# Tuning a minibinder against a copper-binding protein

The target is a copper-binding protein from Terriglobia; the sequence used may be just one of its domains.

Target sequence: MRSLVPSLLFLLVASGCQRNPLPQPVKEYRMSGEIVSMDAKSQTATVKHGKIDGWMEAMTMEYPVKDQQEFAKLKVGKKIQAKILVQGMDYWIAAASEDK

Starting minibinder, 85 residues: QNMPTFSPEDREAFKELIRALLEIMREMAEKSKNPKRAEALVKMFQENVEEYFDRIDEMSDEEFMQLIELVADMAMKFLDFVINN

The predicted pose of the binder on its target:
Amino acid sequence: MRSLVPSLLFLLVASGCQRNPLPQPVKEYRMSGEIVSMDAKSQTATVKHGKIDGWMEAMTMEYPVKDQQEFAKLKVGKKIQAKILVQGMDYWIAAASEDK
Amino acid sequence: QNMPTFSPEDREAFKELIRALLEIMREMAEKSKNPKRAEALVKMFQENVEEYFDRIDEMSDEEFMQLIELVADMAMKFLDFVINN
């Protein structure tokens, strides 16, 4: 564990020679849920959502909303249909529309 | 640039590290405020690592270094999420 690997990794990162080129594809999912809270400072919406096929069980979870215009359209108490994008360990609401 | 070299022993040690990380992450998920949510993140970590796990012995040293960096980044994101949520 105390091998040269951590030191060599630090040197490579500090030099800025390489970025991680391993591919992390973007996957798309559909979410249906209700906005239970929002935080404008972090641009996040907490959504109580149903099962997201292929990705997530029904639960209540915080989602970043990267696009400010999309975030501005959301309102606490609204039921939404949303496109979720997932890349590696990152996930966010990319677009959403209200249910009627 | 003189890239680091990684022995077969280094590659086996990293596989063992990944397995230990997964066990630790599962334990943290069970003890977290929201076990269902934390378990979902464990599954995300596991699925991303599985993309590369069987290739660890055959990867170039450069690709293996990049995988080390990727795994470290993903583990830090998991920890940040669980600690802050």

The site combines strands and loops. The binder's second helix lies along target W55, M56, G88 and M89, while its third reaches target L22, Q24, M89 and D90. No experiments are involved: every structure and binding effect here is a computational prediction.

Mutations are always in the binder. Each mutant is made from, and compared with, the current lead, meaning the best design so far.

## 1. E63L + L70H

Is E63L + L70H predicted to enhance binding?

Result: No, predicted binding is reduced, and the starting design remains the lead. On helix 3, L63 touches target L22 as the glutamate did. H70 keeps the leucine's contact with target Q24, adds a hydrogen bond to it and reaches L22, while the binder shifts. These added contacts do not explain the decline, and neither mutation can be singled out.

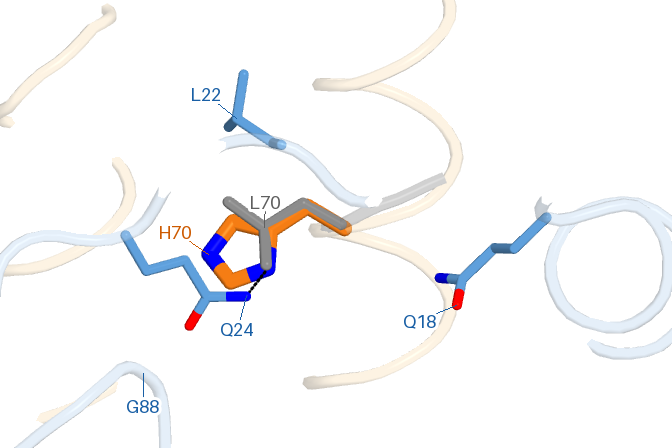
L70H near target L22 and Q24, with the old binder laid onto the new pose, the old side chain gray, the new one orange and target residues blue. Throughout, dashed lines are the polar contacts of just the one model drawn; the text goes by what most predictions agree on, which may be fewer bonds.

## 2. E51F

Does E51F disrupt the modelled association with the target?

Result: No, predicted association is essentially unaffected, so E51F is set aside. On helix 2, E51 has no steady target contact, whereas F51 rests on target P25, a common pairing of aromatic and proline rings. The pose shifts, bringing binder M44 to target V86 and binder E47 into a salt bridge with target K27, without evident net benefit.

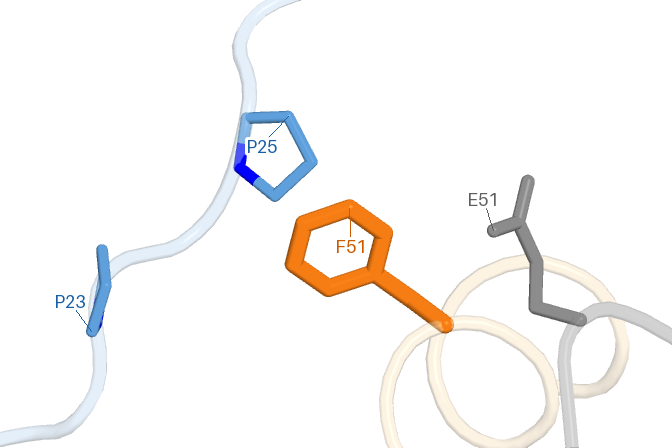
E51F beside target P23 and P25.

## 3. N48T + E51F

Is predicted binding lost with N48T + E51F?

Result: No, it improves, and this mutant becomes the lead. On helix 2, N48 hydrogen-bonds to the backbone of target G88, whereas T48 only grazes G88 and P25. F51 again meets P25, and the shifted pose brings binder F78 to target M89. Since E51F alone is neutral, N48T appears to make the difference, at least alongside F51. A compact threonine may let the helix settle better.

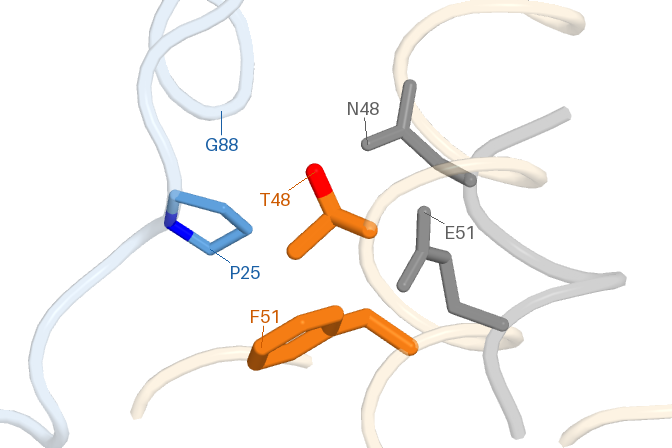
N48T + E51F beside target P25 and G88.

## 4. E47D

Would E47D be expected to bind better or worse than the current lead?

Result: Better, by prediction, and E47D is carried forward. The shorter acid on helix 2 gives up a hydrogen bond to target Y29 but keeps the salt bridge to K27 and now lies against that lysine. As the pose shifts, binder K36 meets target E57 and binder R37 meets target M59. A snugger fit may outweigh the lost bond.

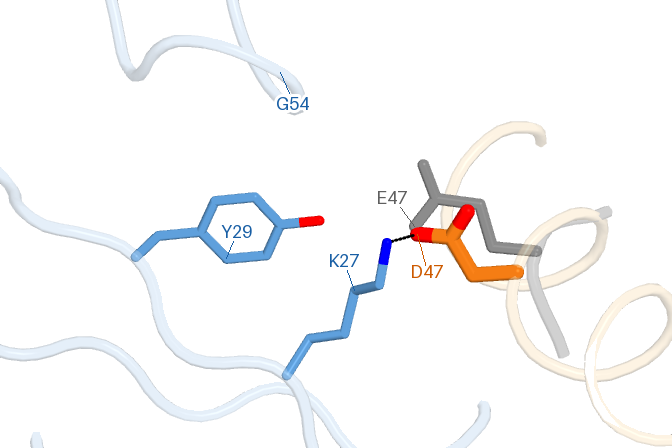
E47D with target K27, Y29 and G54.

## 5. M44Y

Does M44Y enhance computed binding?

Result: No, predicted binding falls sharply, and the mutation is dropped. M44, on helix 2, nestles among target W55, V86 and M89. With tyrosine, the binder cannot be placed reliably, so no new contacts can be described. A rigid ring probably fits this hydrophobic patch less well than flexible methionine.

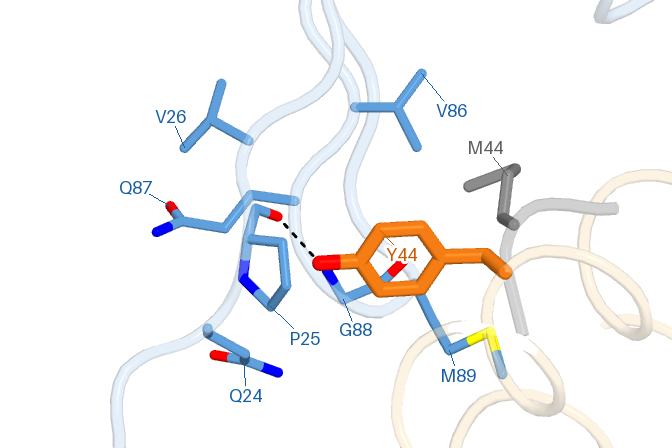
M44Y near target V86, G88 and M89.

## 6. L70I

Is L70I predicted to disrupt association?

Result: No, modelled association is promoted, and L70I joins the lead. Both side chains touch target Q24 from helix 3, but the pose shifts. Binder Y52 gains target P25, binder M59 gains L22, and binder Q66 gains P21. Isoleucine branches nearer the backbone, which may seat the binder better along this proline-rich loop.

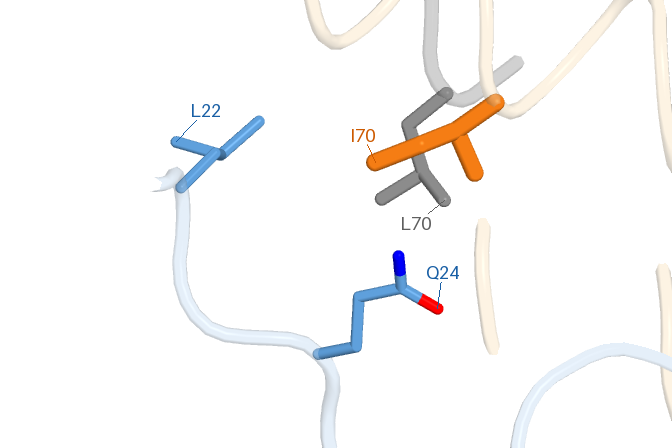
L70I beside target L22 and Q24.

## 7. K43I

Is computed binding lost with K43I?

Result: No, it is predicted to be preserved, and the lead keeps K43. This helix 2 lysine touches target W55 and hydrogen-bonds to the G54 backbone, but sits near the like-charged target K27. Isoleucine keeps only the W55 contact, and binder L67 leaves target L22. Relief from repulsion may offset the losses.

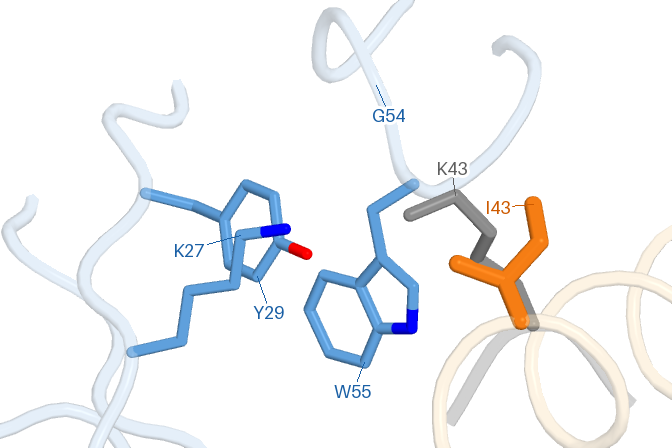
K43I with target K27, G54 and W55.

## 8. F51E + F78E

Would F51E + F78E bind better or worse than the current lead in the model?

Result: Far worse, by prediction, so neither mutation is kept. E51 still touches target P25 and forms a salt bridge with K27, but binder D47 loses its own bridge to that lysine. On helix 3, E78 only brushes target M89, as F78 did. The acids may compete for K27, or a charge may be costly beside M89; the two mutations cannot be separated here.

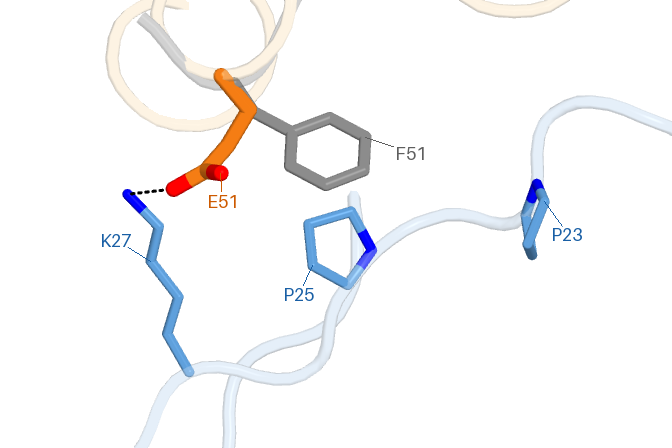
F51E with target P23, P25 and K27.

## 9. K43Y + E62Q

Is K43Y + E62Q expected to enhance binding?

Result: No, predicted binding is reduced, and the lead stands. Y43 keeps target W55 but loses the hydrogen bond to G54. On helix 3, neutral Q62 gives up the salt bridge to target R19 and only skims R19 and N20. Because K43I loses the same hydrogen bond harmlessly, the missing bridge is a plausible cause, though tyrosine's bulk could also matter.

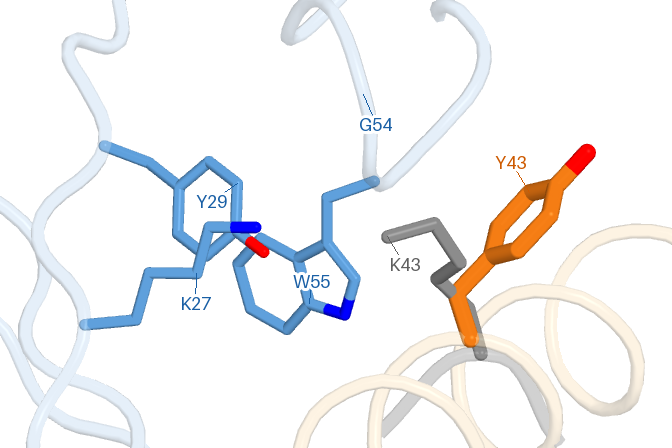
K43Y with target K27, G54 and W55.

## 10. K43S + F51E

Does K43S + F51E disrupt the computed association?

Result: Yes, predicted association is severely disrupted, and both mutations are discarded. Small S43 hardly reaches target W55 and loses the G54 bond, while binder A40 loses its backbone hydrogen bond to W55. E51 again touches target P25 and pairs with K27. Both mutants carrying F51E fare very poorly, which casts suspicion on it, but it is never tested alone.

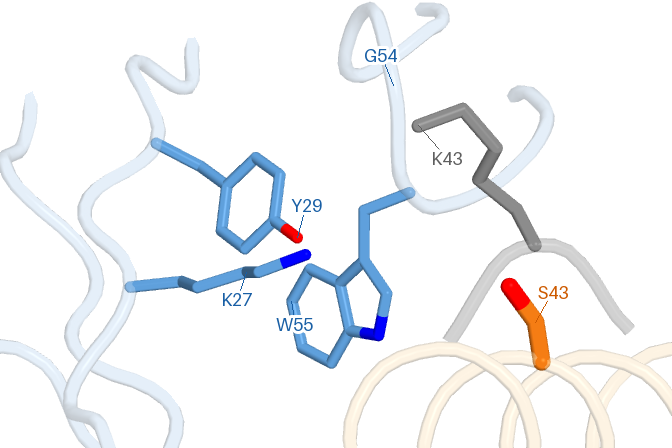
K43S with target K27, G54 and W55.

## 11. M44F + F45W

Is modelled binding lost with M44F + F45W?

Result: Yes, predicted binding declines steeply, and the lead is unchanged. F44 keeps target V86 but loses methionine's contacts with W55 and M89. Next door on helix 2, W45 leans on target M89, which F45 only grazed. Binder K43 also loses its bond to target G54. The outcome echoes M44Y, suggesting that rings fit poorly at 44, although W45 may contribute.

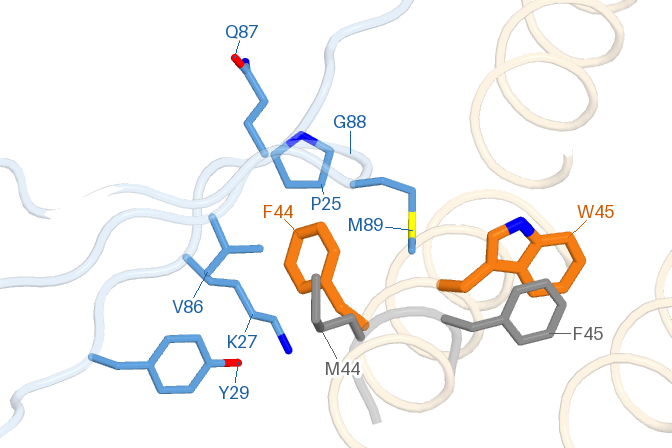
M44F + F45W near target V86, G88 and M89.

## 12. E62D

Would E62D be predicted to bind better or worse than the current lead?

Result: Neither; predicted binding is about the same, and E62 stays. Aspartate no longer lies against target R19 but retains the salt bridge. Together with the E62Q-containing mutant, this hints that charge matters more than length here.

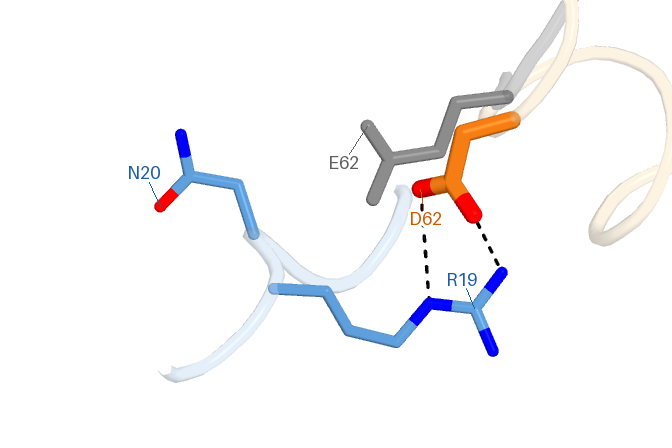
E62D beside target R19 and N20.

## 13. D47W

Does D47W enhance modelled binding?

Result: No, predicted binding is essentially unaltered, and D47 stays. Tryptophan trades the salt bridge for a broad contact across target P25, V26 and K27, while binder K43 loses its bond to target G54. The added packing seems to compensate, so an acid is not the only option at 47.

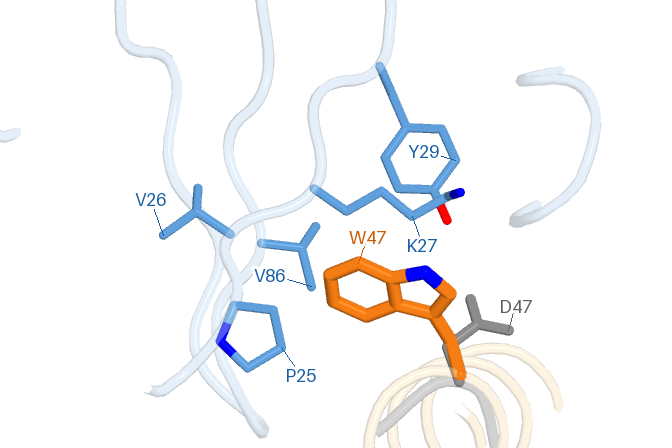
D47W with target P25, V26 and K27.

## 14. T48Y

Is T48Y expected to disrupt association?

Result: Yes, computed association is strongly disrupted, and T48 is retained. Threonine just brushes target G88, whereas tyrosine presses against Q24 and P25. Binder Y52 loses target P25, and binder M59 loses L22. The large ring probably crowds the loop, consistent with the earlier gain from compact threonine.

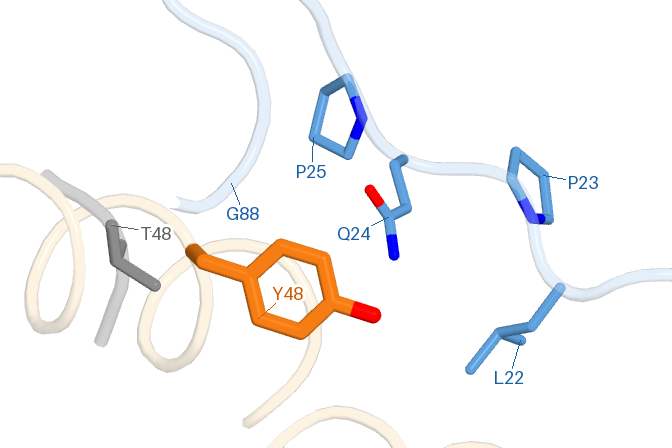
T48Y with target Q24, P25 and G88.

## 15. R37F + F81M

Is predicted binding lost with R37F + F81M?

Result: No, it improves, and both mutations enter the lead. On helix 2, F37 keeps arginine's contacts with target M59 and M61 but gives up a salt bridge to target E62. On helix 3, F81 has no steady contact, whereas M81 reaches target M89 and Y91. Binder F78 also closes on M89. Both nonpolar side chains plausibly suit this methionine-rich surface, but their contributions are not isolated.

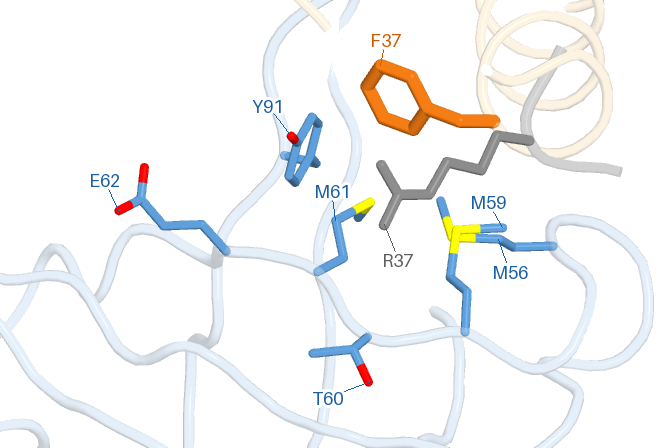
R37F with target M59, M61 and E62.

## 16. E63D

Would E63D be expected to bind better or worse than the current lead?

Result: Neither; the prediction is about the same, and E63 stays. Both acids touch target L22 from helix 3, so this contact appears to tolerate a shorter side chain.

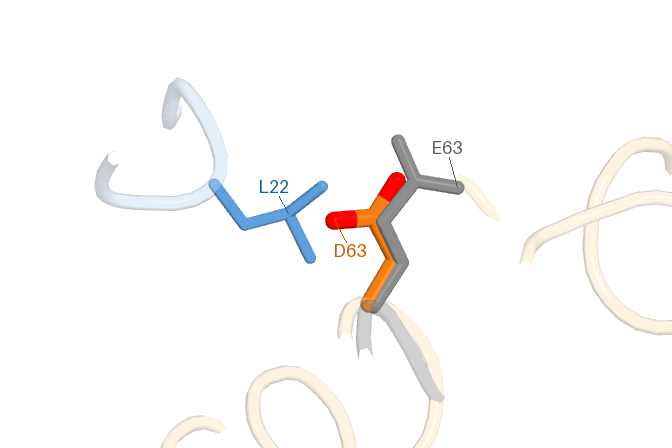
E63D beside target L22, with the old binder laid onto the new pose.

## What the target wants from a binder

The best design is mutant 15, carrying R37F + E47D + N48T + E51F + L70I + F81M. It is predicted to bind far better than the start, with a confidently modelled interface.

Final sequence: QNMPTFSPEDREAFKELIRALLEIMREMAEKSKNPKFAEALVKMFQDTVEFYFDRIDEMSDEEFMQLIEIVADMAMKFLDMVINN

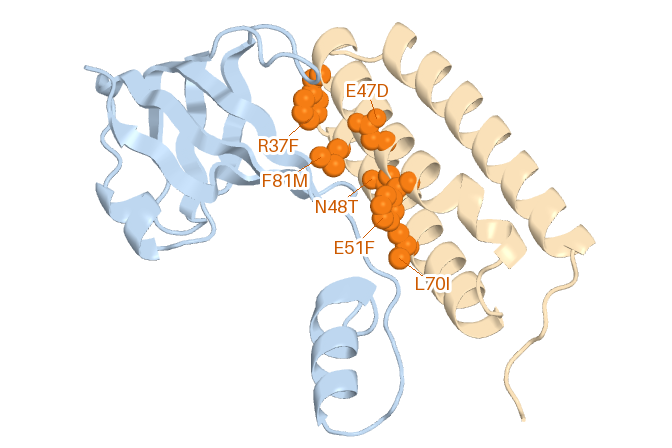
The final complex, with the target pale blue, the binder pale orange and side chains that differ from the start as orange spheres.

The predictions favor a hydrophobic center, with flexible binder M44 among target W55, V86, M89 and Y91. Binder L41, M74, F78 and M81 also surround target M89, and binder F37 covers target M59 and M61, though F37 and M81 are supported only as a pair.

Along the target's proline-rich loop, they favor compact T48 and branched I70 in the binder, with F51 on target P25 and binder Y52 and Q66 hydrogen-bonding to the loop's backbone.

Around this core, the favored design pairs binder D47 with target K27, an acid at binder 62 with target R19, and binder K77 with target D90. Tryptophan serves about equally at 47, as does isoleucine at 43.

The predictions argue against aromatic rings at binder 44, tyrosine at 48 and, less certainly, restoring glutamate at 51 or neutralizing 62. An extra hydrogen bond or salt bridge does not by itself ensure better predicted binding.